# Mutating a minibinder against a Flavobacteriales cupin

The target was a cupin domain-containing protein from Flavobacteriales.

Target sequence: MIRYNQLDSLHDSTKSLSVNVLFEGKEGVTRSLQINKDGILAEHITKTDAILICVTGEVVYEDEKNNLKTLKAGDFYKIEPQVKHWVKGIENSQLLLIK

Starting binder: SRKLIYDVADLVYRYVTAVVKGEFKNISKERVEFFLDEMFELLEDYYEKTKNKFVKNLMDAINSYKKSVKKGKFNKNADELLKKAKDLMKYLSQ

Modelled complex:
């Protein structure tokens, strides 16, 4: 049974990294991310600004400009466009990526 | 910028190579599609400004590979995509 309105129900809990569209608005898209412990959102570049919000758990954001940011529940970080970055799970985590 | 587009081509090459070789545990078609869509958007913006044919060729190869990925076939059309990514990197290195 899938519980509605729970981020973890959008993902297969066995996947160390899982990405799904949560909401597609008129001008942008919000994605739900599951990054489990030691899971990695591999090197990525975003075209526009994006906001990464840690809803539960803990992750580390790092980019090619040597920015390093630990995000715990409630923390968010604005990802600079056109900068190569990656995100590693420190704990099993549920996040939002807002564009 | 020329560096950004080189980095995009390099990421496409390295990421798709890793997918084909099975280097990502538990990779899903949704994760691969997300990556491909994001890289395509960066290339599309550059193509609209420059009309560069090597960029267009890579964009077309991404679209073809994405169709294969949607069907769960991670190897189909990957060779052509890798070739077009290398072609663009070679062009940009001149």
């Amino acid at each position: 049974m899938i519980r509605y309105n729970q981020l973890d129900s959008l993902h297969d809990s066995t996947k160390s990294l899982s990405v799904n569209v949560l909401f597609e608005g008129k001008e942008g898209v919000t994605r739900s991310l599951q990054i489990n412990k030691d899971g990695i959102l591999a090197e990525h570049i975003t075209k526009t600004d994006a906001i990464l919000i840690c809803v539960t758990g803990e992750v580390v954001y790092e980019d090619e400009k040597n920015n390093l940011k630990t995000l715990k529940a409630g923390d968010f970080y604005k990802i600079e466009p056109q900068v190569k970055h990656w995100v590693k799970g420190i704990e099993n985590s549920q996040l939002l990526l807002i564009k | 910028s020329r560096k950004l587009i080189y980095d995009v081509a390099d990421l496409v090459y390295r990421y798709v190579t890793a997918v084909v070789k099975g280097e990502f545990k538990n990779i899903s078609k949704e994760r691969v599609e997300f990556f491909l869509d994001e890289m395509f958007e960066l290339l599309e913006d550059y193509y609209e400004k420059t009309k560069n044919k090597f960029v267009k060729n890579l964009m077309d190869a991404i679209n073809s590979y994405k169709k294969s990925v949607k069907k769960g076939k991670f190897n189909k059309n990957a060779d052509e995509l890798l070739k077009k990514a290398k072609d663009l990197m070679k062009y940009l290195s001149q």

All structures and binding outcomes here were predicted by computation, not measured.

## Round 1: R31Q

Binder R31, on helix 2, rested against target L17. Glutamine proved far superior by the score, and this design became the incumbent, the base for further mutations. Q31 still touched L17, while target H44 traded binder F34 and E38 for L11 and M39, and binder Y15 reached target A42. A shorter, neutral side chain may have let the helices settle differently.

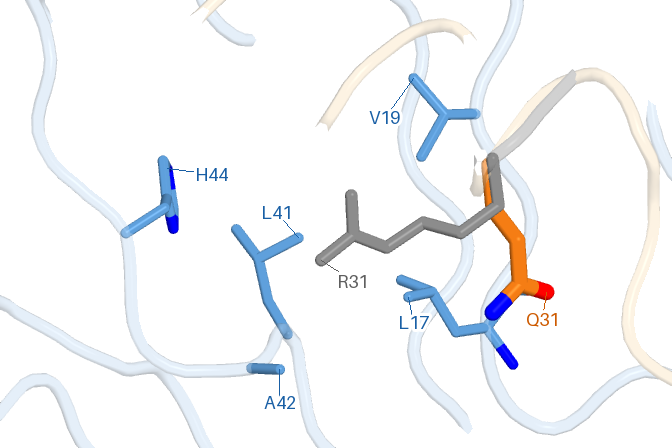
R31Q with target L17, V19, L41, A42 and H44 (old side chain gray, new orange, target residues blue). In every panel, a dashed line is a polar contact in that particular model; the text counts only contacts that most of the models share.

## Round 2: R14Y

On helix 1, binder R14 formed a salt bridge with target E43, close to the positive target K84. The tyrosine variant was far inferior to the incumbent. Y14 found no stable partner, suggesting that the salt bridge had outweighed any repulsion from K84.

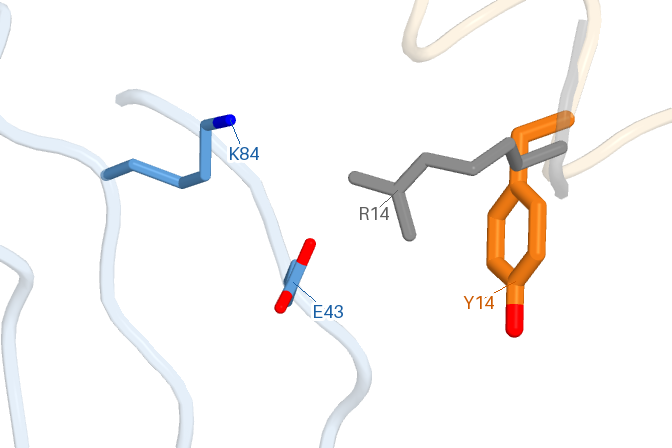
R14Y beside target E43 and K84.

## Round 3: R14M

Methionine next replaced the same arginine, the partner of target E43. By the score, it was far inferior. M14 only grazed E43, so a long, flexible chain apparently could not substitute for the charge.

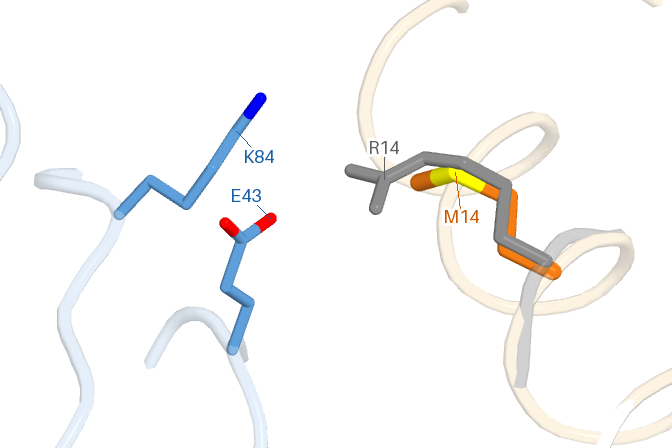
R14M with target E43 and K84.

## Round 4: L11T+L42F

Binder L11 lay against target E43, H44, I45 and K84, and binder L42 against target I45 and K47. The double mutant came out far inferior. It could not be placed reliably on the target, leaving no contacts to interpret and no way to separate the two mutations.

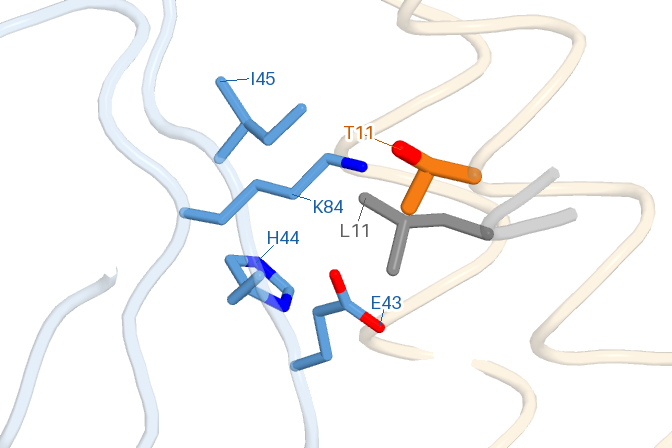
L11T among target E43, H44, I45 and K84.

## Round 5: L42V

Binder L42, on helix 2 against target I45 and K47, was shortened to valine. The result was far superior by the score and became the incumbent. V42 kept only K47, which lost its salt bridge to binder D45. However, binder F34 gained target L41 and H44, and binder D7 reached target K84. Less bulk here may have improved the fit farther along the helix.

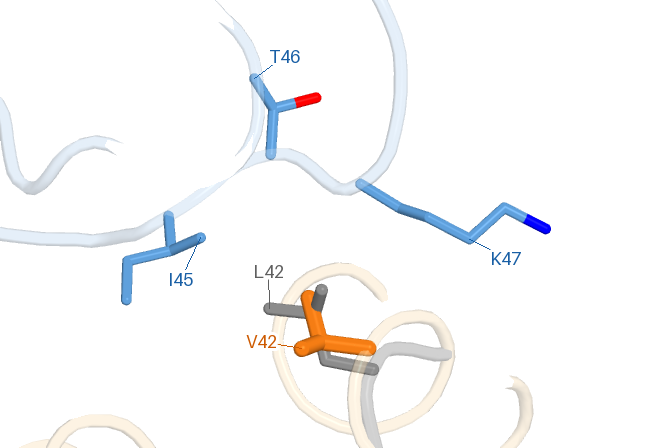
L42V near target I45, T46 and K47.

## Round 6: R14A

Alanine removed most of binder R14, which paired with target E43. This design was inferior to the incumbent. A14 made no lasting contact, and although binder N26 picked up target K15, the missing salt bridge again seemed the likeliest cost.

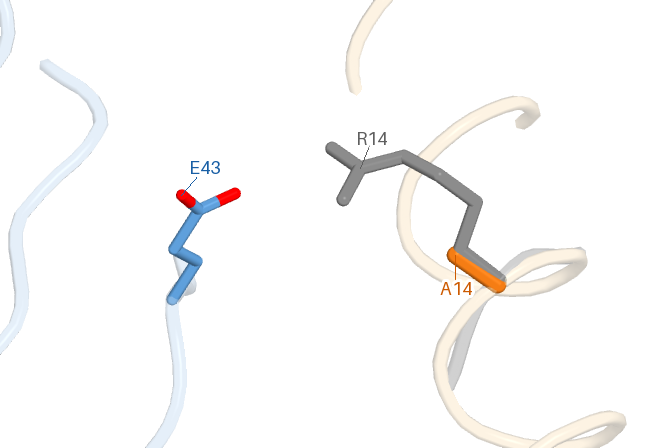
R14A opposite target E43.

## Round 7: L11Q

Binder L11, nestled among target E43, H44, I45 and K84, became glutamine. The score rated it far inferior, and no dependable binding arrangement emerged. A polar amide probably suited I45 and the neighboring hydrocarbon stems less well than leucine did.

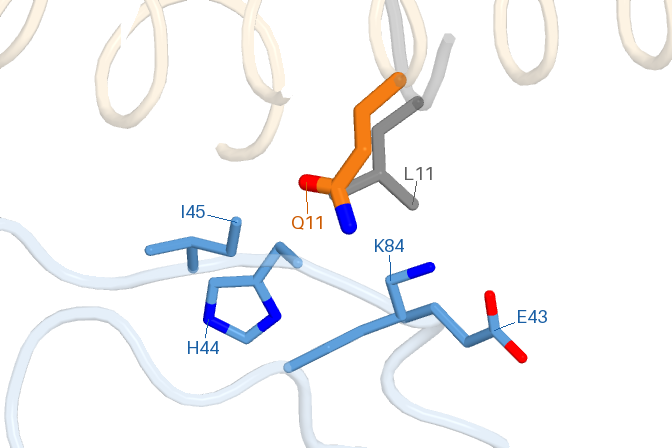
L11Q with target E43, H44, I45 and K84.

## Round 8: E41I

Binder E41, on helix 2, touched target K47 and formed a salt bridge with target K99. Isoleucine was inferior by the score. It kept K47 but could not pair with K99, and binder E38 lost its hydrogen bond to target T46. An acid likely suited the two lysines better.

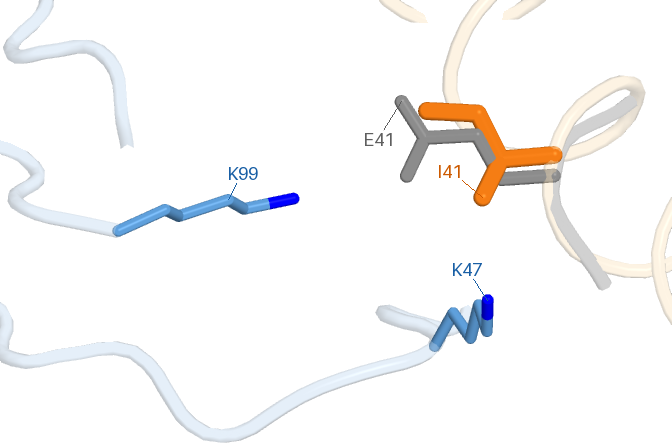
E41I near target K47 and K99.

## Round 9: D7M

On helix 1, binder D7 leaned on target K84 and sat near the similarly charged target E64. Methionine turned out far inferior. It merely brushed target I45, E64, Q82 and K84, while I45 exchanged binder L11 for V42. Disturbed packing may have outweighed any relief of repulsion.

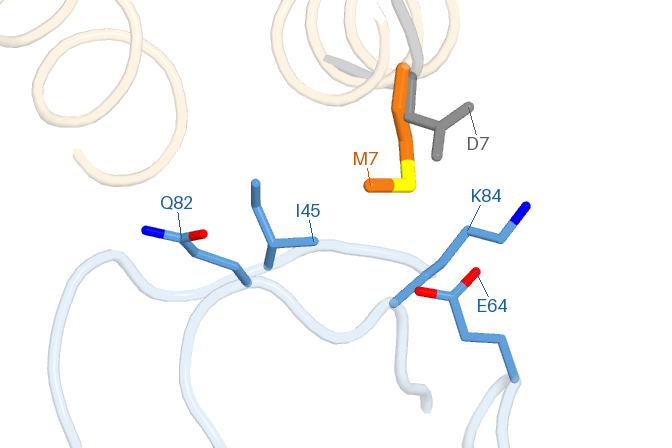
D7M with target I45, E64, Q82 and K84.

## Round 10: F24Q

Binder F24, in the loop between helices 1 and 2, only skimmed target A42. With glutamine there, the design was inferior. Q24 had no persistent target contact, but so small a loss did not readily explain the result.

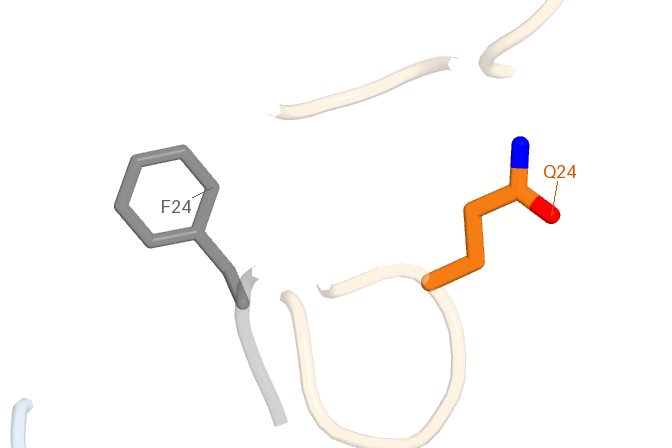
F24Q, with the old binder overlaid on the new pose and no target residue near enough to draw.

## Round 11: F35W+E38D

On helix 2, binder F35 touched target H44, while binder E38 hydrogen-bonded to target T46 and paired with target K99. Together the mutations were inferior by the score. Both new residues touched H44, W35 bonded to the target E43 backbone, and D38 kept K99 but lost T46. Binder F34 also left target L41 and H44, a possible cost attributable to either mutation.

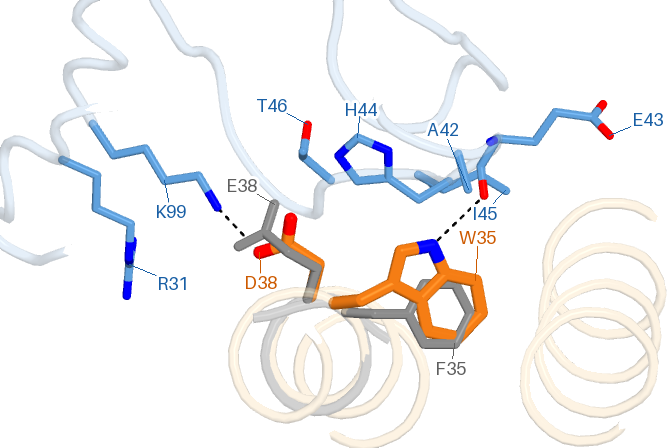
F35W+E38D with target R31, A42, E43, H44, I45, T46 and K99.

## Round 12: M39H

Binder M39, on helix 2, lay across target H44 and I45. Histidine was about level with the incumbent, which stayed. H39 kept both contacts and hydrogen-bonded to the I45 backbone, a gain perhaps offset by binder F34 leaving H44 and binder D7 leaving target K84.

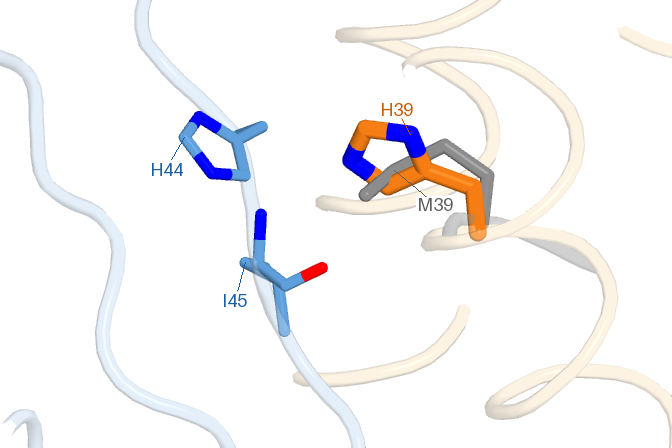
M39H beside target H44 and I45.

## Round 13: Y15F+F35N

Binder Y15, on helix 1, touched target A42, and binder F35 touched target H44. This combination was far inferior. F15 retained A42, whereas N35 gave up H44 for hydrogen bonds to the backbone of target A42 and E43. Binder M39 also lost target I45. Reduced packing was a plausible cause, though neither mutation was tested alone.

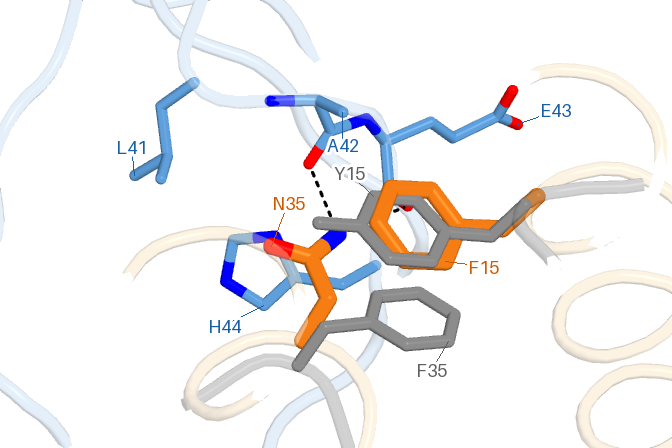
Y15F+F35N with target L41, A42, E43 and H44.

## Round 14: E30S+M39Q

Binder E30, early in helix 2, lightly brushed target V19 and N20, while binder M39 contacted target H44 and I45. Superior by the score, the pair became the incumbent. S30 settled against V19 and hydrogen-bonded to its backbone, and Q39 bonded to the I45 backbone. The backbones of binder K25 and N26 gained bonds to target S16. Together these may have outweighed losses that included binder E41's salt bridge to target K99.

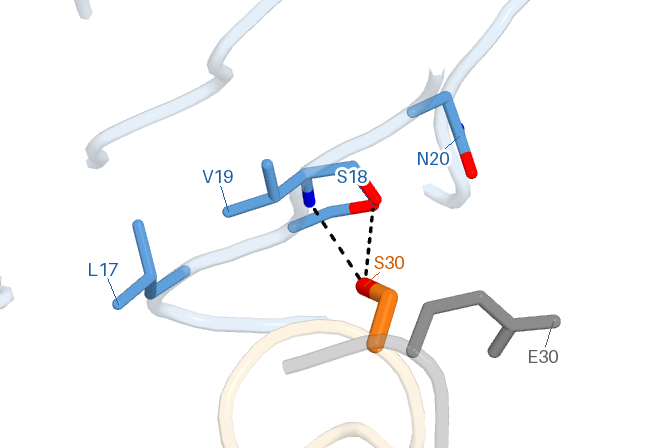
E30S alongside target L17, S18, V19 and N20.

## Round 15: F34I

The ring of binder F34, on helix 2, sat among target V19, R31, L41, H44 and L97. Isoleucine left the design far inferior. I34 reached only target V19 and R31, and the binder loop lost its bonds to target S16. The smaller, branched chain probably underfilled this largely hydrophobic site.

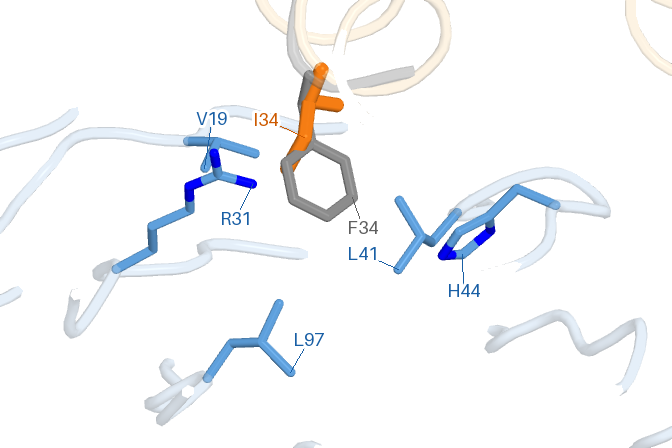
F34I among target V19, R31, L41, H44 and L97.

## Round 16: S28I

In the binder loop, S28 touched target K15 and hydrogen-bonded to the backbone of target L17. Its replacement was far inferior by the score. I28 touched target K15 and S18 but lacked the bonding hydroxyl, and the loop's bonds to target S16 vanished too. Serine seemingly helped align the loop.

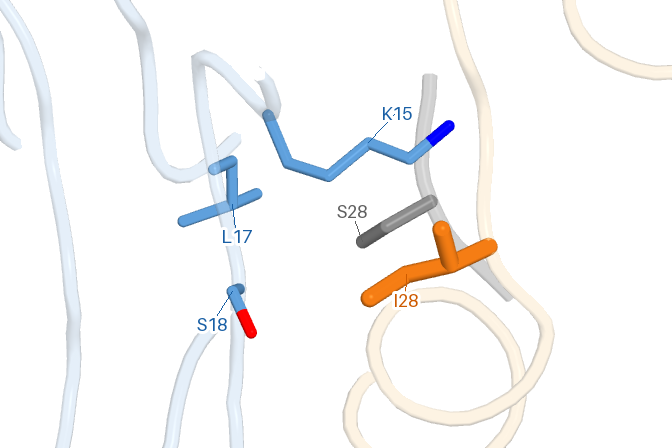
S28I near target K15, L17 and S18.

## Round 17: L11G+F34H

Binder L11 covered target E43, H44, I45 and K84, and binder F34 met target V19, R31, L41, H44 and L97. Changing both gave a far inferior design. G11 had no stable contact and H34 kept only V19, so lost hydrophobic packing at either site could have been responsible.

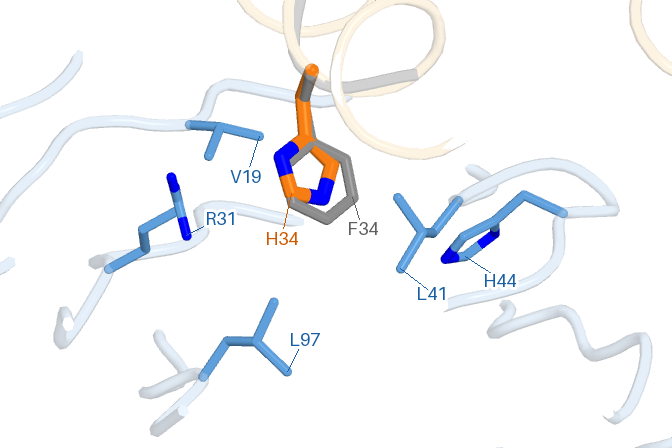
F34H with target V19, R31, L41, H44 and L97.

## Round 18: F35Q+Q39Y

Binder F35 rested on target H44, and binder Q39 bonded to the target I45 backbone. The score judged this variant inferior. Q35 touched target A42 and bonded to its backbone, while Y39 touched H44 and bonded to the target E43 backbone. Binder E38 lost its bond to target T46 and binder E41 left target K47, suggesting that the pair shifted helix 2.

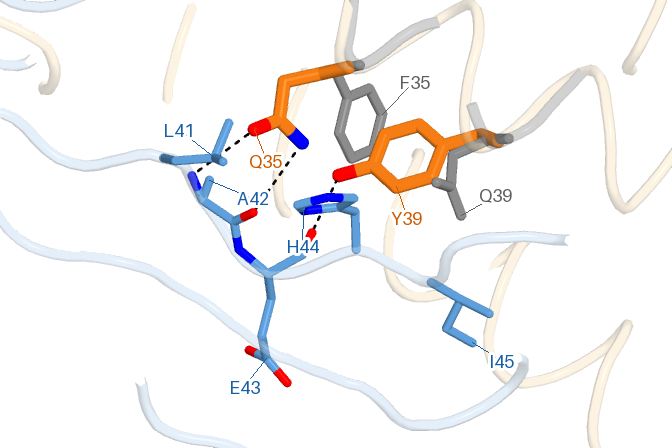
F35Q+Q39Y with target L41, A42, E43, H44 and I45.

## Round 19: L11Q+F24V

Binder L11 contacted target E43, H44, I45 and K84, and binder F24 now lay against target I40 and A42. The outcome was inferior by the score. Q11 kept all of leucine's partners, V24 held none, and binder F34 lost H44. Round 7 suggested that glutamine was a poor match at position 11, but the missing F24 ring may also have mattered.

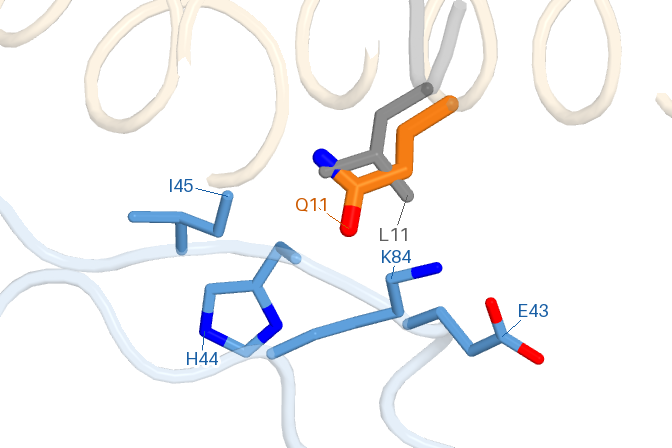
L11Q beside target E43, H44, I45 and K84.

## The final design

The best design carried E30S+R31Q+M39Q+L42V. It was far superior to the start by the score, with a confidently predicted interface.

Final binder: SRKLIYDVADLVYRYVTAVVKGEFKNISKSQVEFFLDEQFEVLEDYYEKTKNKFVKNLMDAINSYKKSVKKGKFNKNADELLKKAKDLMKYLSQ

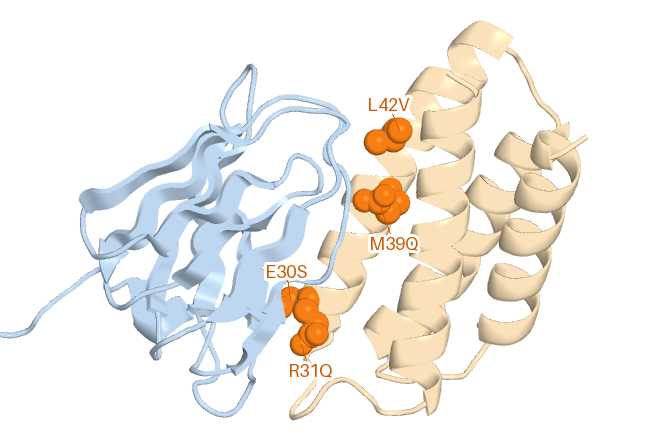
The final complex, with the target pale blue, the binder pale orange and the mutated side chains as orange spheres.

## What this target wanted from a binder

The predictions favored hydrophobic anchors on the binder: L11 against target E43 to I45 and K84, and F34 among target V19, L41, H44 and L97. Phenylalanine was also preferred at binder position 24 and possibly 35, which changed only in pairs.

Around these anchors, the predictions favored binder R14 opposite target E43, and glutamates at binder 38 and 41 near target K47 and K99. Polar binder residues S28, S30 and Q39 supplied hydrogen bonds to the target backbone, although the last two arrived together. The largest predicted gains came from shorter side chains, glutamine at binder 31 and valine at 42.

The binder changes to avoid were removing the charge at 14, shrinking the anchors or making them polar, and placing hydrophobic side chains at 7, 28 or 41. New hydrogen bonds did not reliably improve predicted binding when packing was lost elsewhere.